# Designing a minibinder for a DUF5678 domain-containing protein

The target is a DUF5678 domain-containing protein from Cyanophyceae.

Target sequence: MSMSEISVEELAGILEKDNQWLADHYDDLIQKYPGKTVAIENGEVVAVGNDYGDVYRPFLKEKRLVMPLVVEVPHPDDRHDGVLLSFR

Starting binder: SPSAAELLARLILTVRELAEKPSKEIAEEAKRALEEFAQAVNSPRSRALVGQIQNLLKDLGIDVDPGDALDALRNFIDRIPAALRNQ

Here is the predicted structure of the unmutated complex.
Amino acid sequence: MSMSEISVEELAGILEKDNQWLADHYDDLIQKYPGKTVAIENGEVVAVGNDYGDVYRPFLKEKRLVMPLVVEVPHPDDRHDGVLLSFR
Amino acid sequence: SPSAAELLARLILTVRELAEKPSKEIAEEAKRALEEFAQAVNSPRSRALVGQIQNLLKDLGIDVDPGDALDALRNFIDRIPAALRNQ
């Protein structure tokens, strides 16, 4: 019962919105959080840490249908323009 | 044709079902969903969606780097039919 409380359409909408937000704000993240790992939810950075596990672990204990987007932010020196957003 | 986000949503929900109800039928469905998603994320614009596979794997107790996420999920799915045959 509880595991199927979200539809494919609802989940896809959340994922698309989060992905679009990341695409729109990726340069801002690099400026603010170079080399960090961040969790993003509803257009906000909701956690910052040094690696994926530190950022993700607190969310593991929450009963969420949709997890925050957890992404590693590169240092400016390691970034190629558009690597995450237009890597073609 | 479905977006990468829609394909990912289908994949996530199917893998969650597979983890709760292991079966060959659901594993085959999960594998098909994974291959469709993997083809859809061959562009850099979809890379952030691959990070959601890390989140999914973490929920399953599997800790991998983003670059290994698709292979790790494929291995998880492929193990289900083999485990069922050994029962």
């Amino acid at each position: 019962m509880s595991m199927s409380e979200i539809s494919v359409e609802e989940l896809a909408g959340i994922l698309e919105k989060d992905n679009q937000w990341l695409a729109d704000h990726y340069d801002d993240l690099i400026q603010k959080y170079p080399g960090k790992t961040v969790a993003i939810e509803n257009g906000e950075v909701v956690a910052v840490g040094n690696d994926y596990g530190d950022v993700y672990r607190p969310f593991l204990k929450e009963k969420r249908l949709v997890m925050p987007l957890v992404v590693e932010v590169p240092h400016p020196d390691d970034r190629h323009d558009g690597v995450l957003l237009s890597f073609r | 044709s479905p977006s990468a986000a829609e394909l990912l949503a289908r994949l996530i929900l199917t893998v969650r079902e597979l983890a709760e109800k292991p079966s060959k039928e659901i594993a085959e469905e999960a594998k098909r969903a994974l291959e469709e998603f993997a083809q859809a994320v061959n562009s850099p614009r979809s890379r952030a969606l691959v990070g959601q596979i890390q989140n999914l794997l973490k929920d399953l107790g599997i800790d991998v780097d983003p670059g290994d996420a698709l292979d790790a999920l494929r291995n998880f799915i492929d193990r289900i039919p083999a485990a069922l045959r050994n029962q």

Every structure and binding effect described here is predicted by computation, not measured.

## Helix 4 and the middle of helix 1

What happens when L70I swaps one greasy side chain for another in the binder's helix 4? By the model, the mutant is far more likely to bind, and it becomes the incumbent, the design to beat. Neither side chain keeps a steady contact with the target, so contacts do not explain the gain. The effect may come through the binder's own packing.

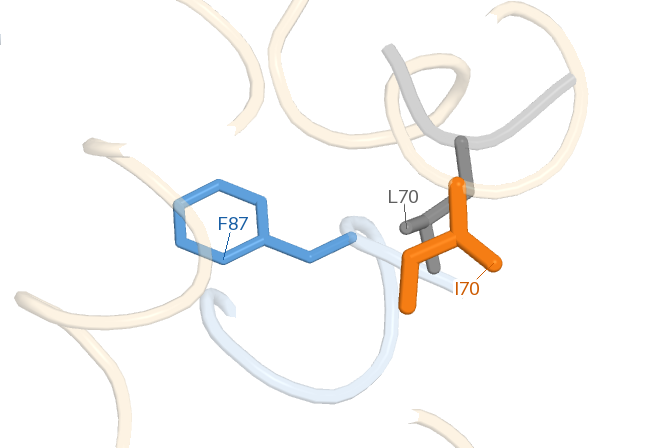
L70I is shown with target F87, with the old side chain in gray, the new one in orange and the target in blue. Throughout, dashed lines are the polar contacts of just the one model drawn; only those that persist from model to model count as bonds in the text.

How does the binder fare with A9L and R10E in helix 1, plus V50P and K58R in helix 3? It is far less likely to bind, and the model cannot place it with confidence. In the incumbent, A9 fits against target V8, L11 and A12, R10 leans on V8, and K58 lies on target Y52 and Y56. Leucine could crowd the first patch and proline could disrupt helix 3, but no single replacement can be blamed.

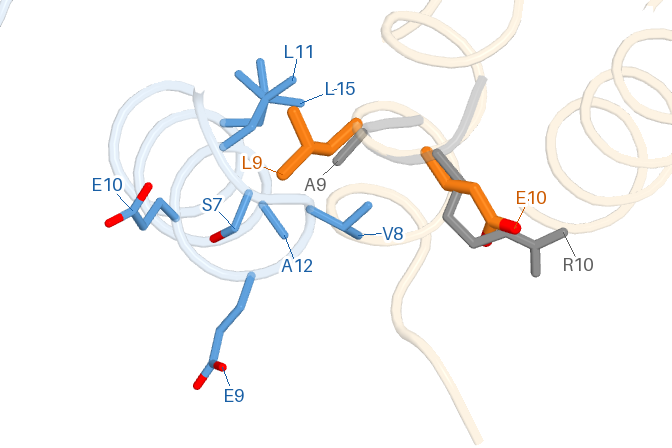
A9L and R10E are laid onto the earlier pose, with target V8, L11, A12 and neighbors.

Does reversing a charge in helix 1 with E6R help? The model finds this mutant less likely to bind. E6 only grazes target V8 and A12, whereas the arginine packs on A12 and forms a salt bridge with target E9. However, the binder shifts, and its A9 and R10 come off target V8, which may cost more than the salt bridge returns.

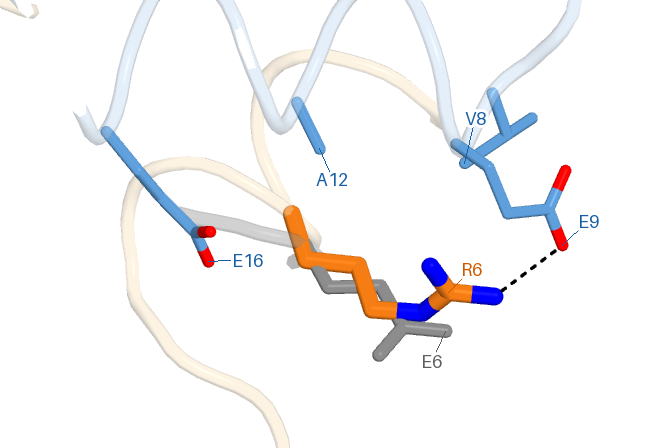
E6R is shown with target V8, E9, A12 and E16.

## Helix 3 and the residues across from it

What does the extra bulk of A48L do in helix 3? It leaves the binder far less likely to bind, by the model. The alanine nestles against target N19, L22 and L69, while the leucine meets target A23 and L84 in a shifted pose. Binder A5, R47 and Q54 lose contacts too, suggesting that the original site is too tight for leucine.

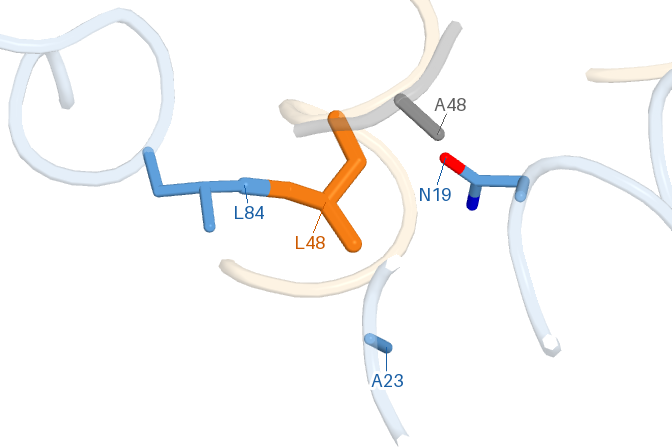
A48L is shown with target N19, A23 and L84, with the old binder laid onto the new pose.

And if E6D keeps the charge in helix 1 but shortens the side chain? The model rates the mutant far less likely to bind. The aspartate merely brushes target A12, the pose moves, and binder R16 loses its hydrogen bond to the backbone of target L65. So faint a local contact explains little, though aspartate's poorer fit in helices may contribute.

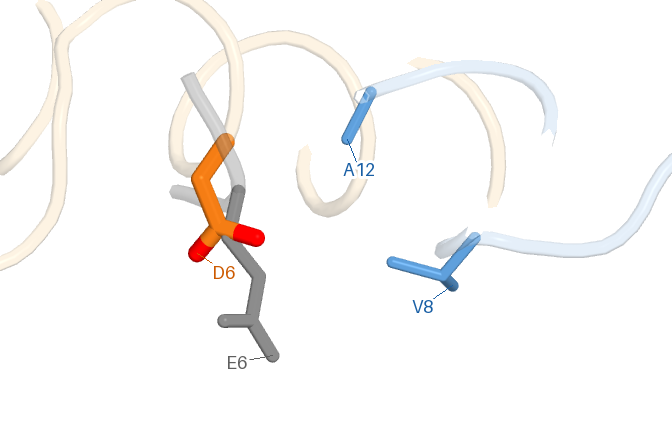
E6D is shown with target V8 and A12.

What comes of adding a positive charge to helix 3 with Q54R? This mutant is more likely to bind, by the model, and takes over as the incumbent. Like the glutamine, R54 packs on target Y52 and makes a backbone hydrogen bond with it, but it also reaches target E72 to form a salt bridge. That added pairing plausibly outweighs the contacts that binder R47 and A48 give up.

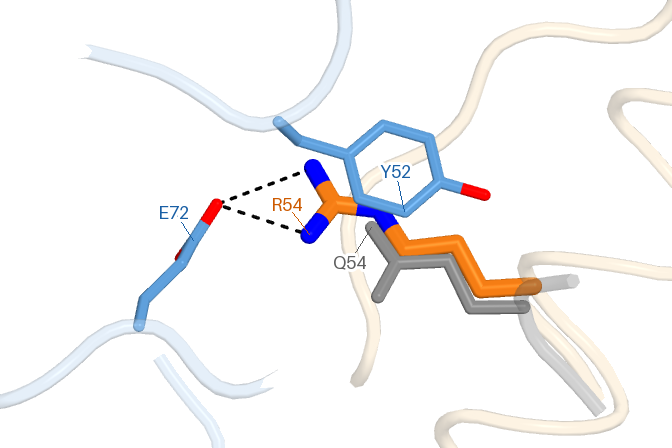
Q54R is shown with target Y52 and E72.

Where do E6M and L13R in helix 1, R47Y in helix 3 and P66L in helix 4 lead together? By the model, the mutant is about as likely to bind as the incumbent, which stays. M6 rests on target E9 and A12, while R13 keeps the leucine's contact with target V8 but loses L11. Y47 trades target F87 for L84 and L85, and position 66 stays clear of the target. Gains and losses may cancel, or each may be small.

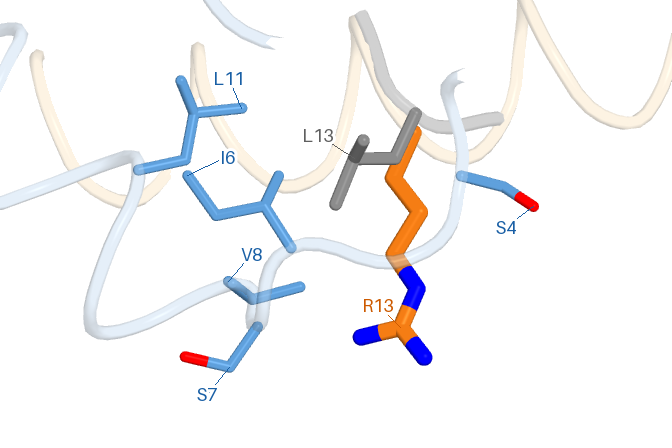
L13R is shown with target I6, V8, L11 and neighbors.

## The loop leading into helix 3

How does an aromatic ring do in this loop, as R45Y? The model judges the mutant far less likely to bind. The tyrosine keeps the backbone hydrogen bond to target N19 and adds a hydrogen bond to target Q20, but binder Q52 loses its bond to the backbone of target M67. These changes hardly account for so large a drop; perhaps a rigid ring sits awkwardly here.

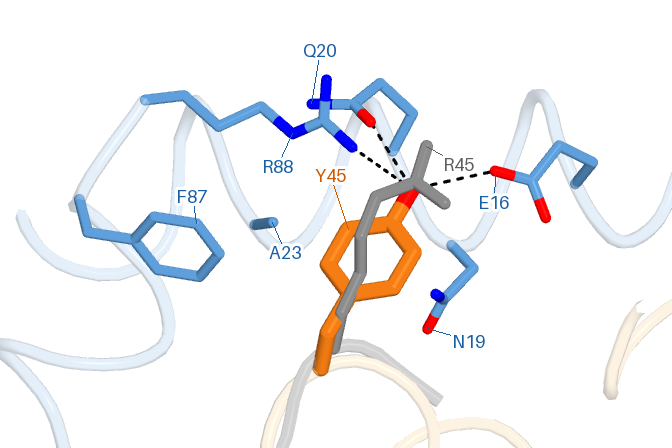
R45Y is shown with target N19, Q20 and neighbors.

What about rewriting the stretch with P44W, R45A, S46D and A48G? The result is more likely to bind, by the model, and all four replacements pass into the new incumbent. D46 hydrogen-bonds to target N19, which the serine only skimmed, while A45 gives up its backbone bond to that residue. G48 leaves target F87 and lies lightly against N19, L22, L69 and V71, and W44 has no lasting target contact.

Nearby, binder R47 settles on target Y26 and binder Q52 on target L69. Smaller residues at 45 and 48 may let the helix seat better, although the credit belongs to the group.

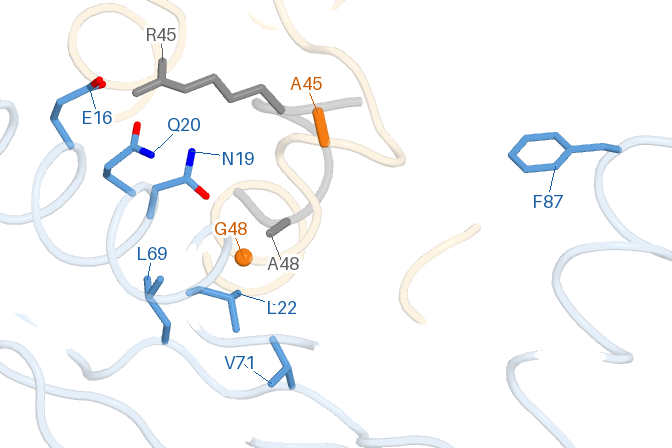
A48G and R45A are shown with target N19, L22, L69, V71 and neighbors.

## The tyrosine patch and the target's first helix

What follows from S3H near the binder's N-terminus, R10L and L13V in helix 1, and N55L in helix 3? By the model, this combination is far less likely to bind. H3 has no steady contact, L10 still meets target V8, and V13 keeps V8 but loses target L11. N55 hydrogen-bonds to target Y52 and the backbone of target P68; leucine loses those bonds and simply packs on target Y56, M67 and V70. The missing polar anchor is a reasonable suspect, though it is not tested alone.

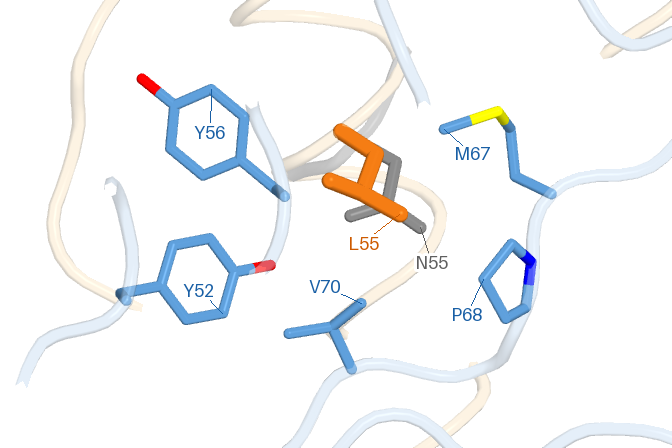
N55L is shown with target Y52, Y56, M67, P68 and V70.

Is there anything to gain from a larger side chain in helix 1, with I12W? The mutant comes out less likely to bind in the model. Tryptophan packs on target L11 just as isoleucine does, while binder R54 and N55 lose their backbone hydrogen bonds to target Y52. The bulk seems to disturb helix 3 without finding a new partner.

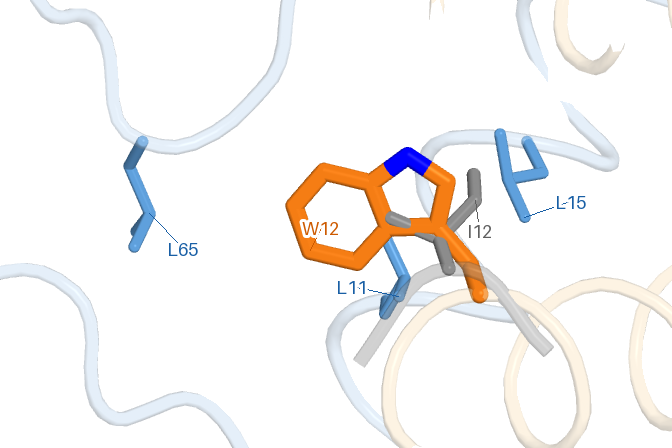
I12W is shown with target L11, L15 and L65.

How does A5R, near the start of helix 1, turn out? The model makes it far less likely to bind. The alanine tucks against target L15 and E16. Arginine forms a salt bridge with E16 and reaches target A12, but leaves L15, and binder E6 comes off A12. A close fit appears to matter more here than charge pairing.

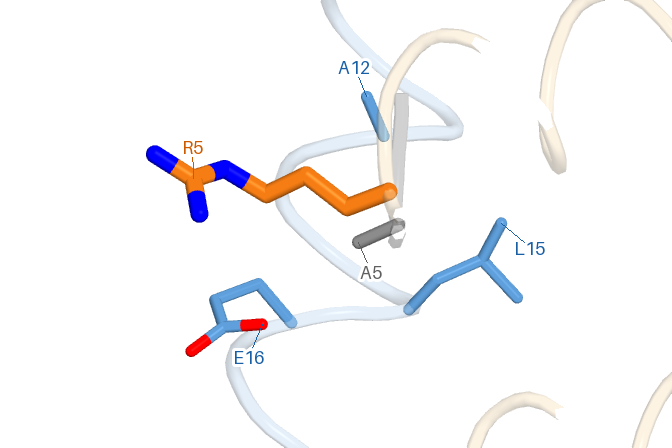
A5R is shown with target A12, L15 and E16.

What if R54V puts a short, nonpolar residue in helix 3? This mutant is far less likely to bind, by the model. Valine still packs on target Y52, but the salt bridge to target E72 disappears, as do the hydrogen bonds from binder positions 54 and 55 to Y52. Together with Q54R, this suggests that the site wants a long polar side chain, ideally a positive one.

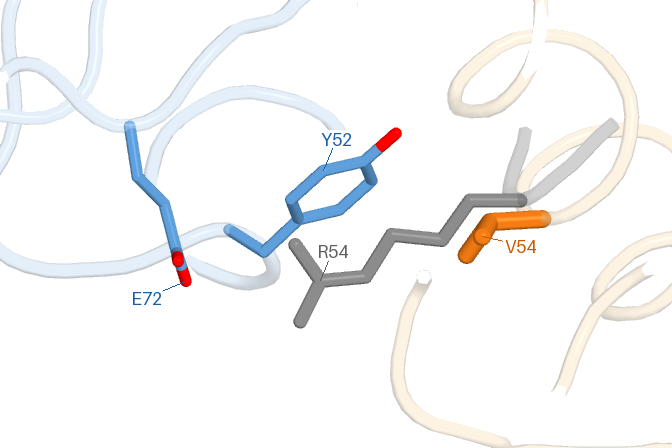
R54V is shown with target Y52 and E72.

What does A9R do in the middle of helix 1? By the model, the binder becomes far less likely to bind, and no reliable docked structure emerges. A9 sits against target L11 and A12, a nonpolar spot that probably lacks room for arginine. Crowding would also fit the earlier mutant containing A9L.

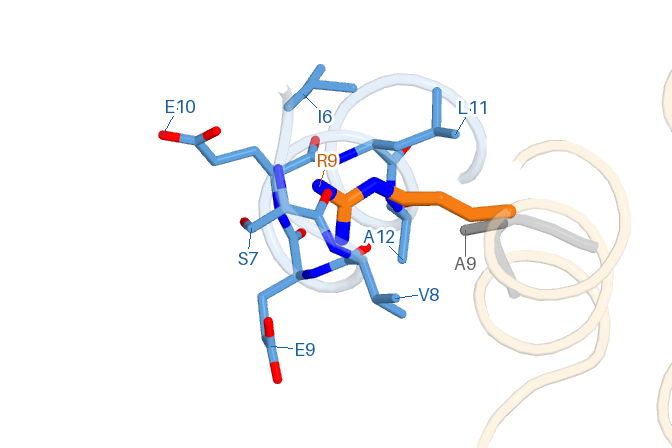
A9R is laid onto the earlier pose, with target V8, L11, A12 and neighbors.

How do A5L and L8W in helix 1 combine with R54G and D59L in helix 3? The mutant is far less likely to bind, and the model is unsure where it would sit. In the incumbent, A5 and L8 both press on target L15, R54 pairs with target E72, and D59 hydrogen-bonds to target Y56. The replacements add bulk at one patch and remove polar groups from the other, and either could be responsible.

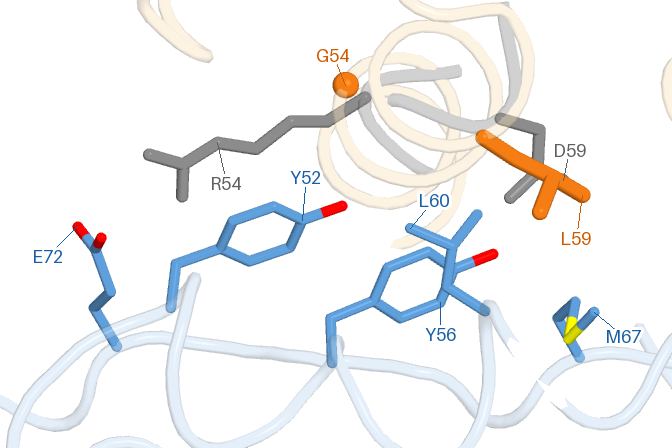
D59L and R54G are laid onto the earlier pose, with target Y52, Y56, L60, M67 and E72.

## The binder's N-terminal end

Does removing a hydroxyl with S3A matter? The model finds the mutant less likely to bind. S3 just brushes target E16; with alanine that contact fades, binder S1 and P2 meet E16 instead, and binder E6 leaves target A12. Serine often caps the start of a helix, so its value may lie in steadying helix 1.

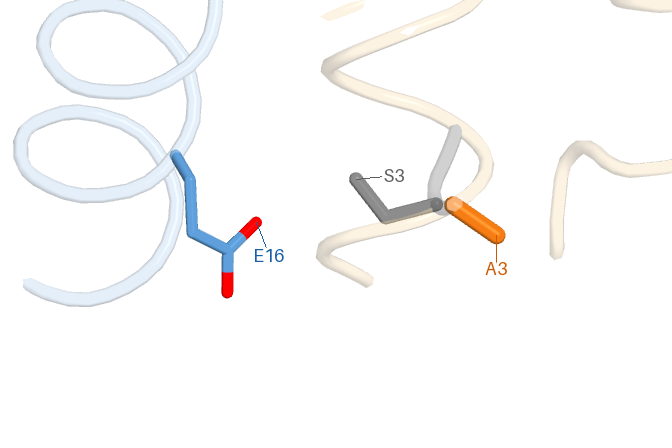
S3A is shown with target E16.

What happens with a ring early in helix 1, as A5F? This mutant is less likely to bind, by the model. Phenylalanine keeps target L15 and E16 and extends to target N19, but binder L49 loses N19 and binder Q52 loses its hydrogen bond to the backbone of target M67. As with arginine, the larger side chain seems to gain contacts at its neighbors' expense.

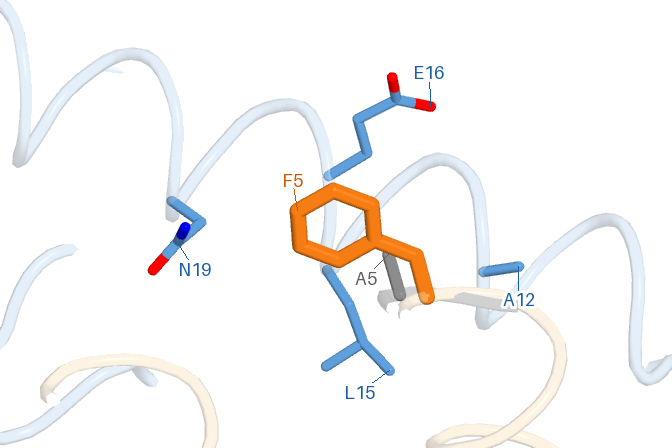
A5F is shown with target A12, L15, E16 and N19.

## What this target wants

The best design carries L70I, Q54R, P44W, R45A, S46D and A48G. By the model, it is far more likely to bind than the starting binder, and its interface is predicted with confidence.

Final binder: SPSAAELLARLILTVRELAEKPSKEIAEEAKRALEEFAQAVNSWADRGLVGQIRNLLKDLGIDVDPGDAIDALRNFIDRIPAALRNQ

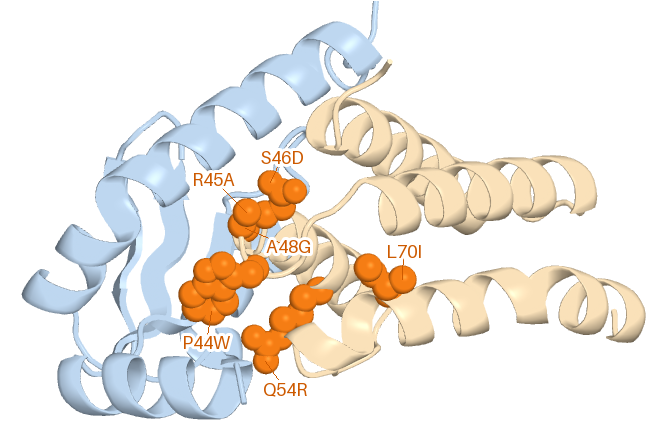
The final complex shows the target in pale blue, the binder in pale orange and the side chains that differ from the start as orange spheres.

Along binder helix 1, the predictions favor a close, mostly nonpolar fit to target V8, L11, A12 and L15. Alanine suits positions 5 and 9, with the medium-sized L8, I12 and L13 alongside and R16 bonding to the backbone of target L65. They also favor keeping S3 and E6, and I70 in helix 4, for reasons the contacts leave unclear.

Along helix 3, they favor polar side chains that both pack and pair: Q52 with the backbone of target M67, R54 with target E72, N55 with target Y52 and the P68 backbone, and D59 with target Y56, while K58 lies across both tyrosines. Near target N19, they favor a small residue at 48, and W44, A45, D46 and G48 as a set.

The predictions argue against added bulk at binder positions 5, 9, 12 and 48, tyrosine at 45, and a short nonpolar residue at 54. They favor a new salt bridge where it adds to the existing fit, as at 54, but not where it displaces packing, as at 5 and 6.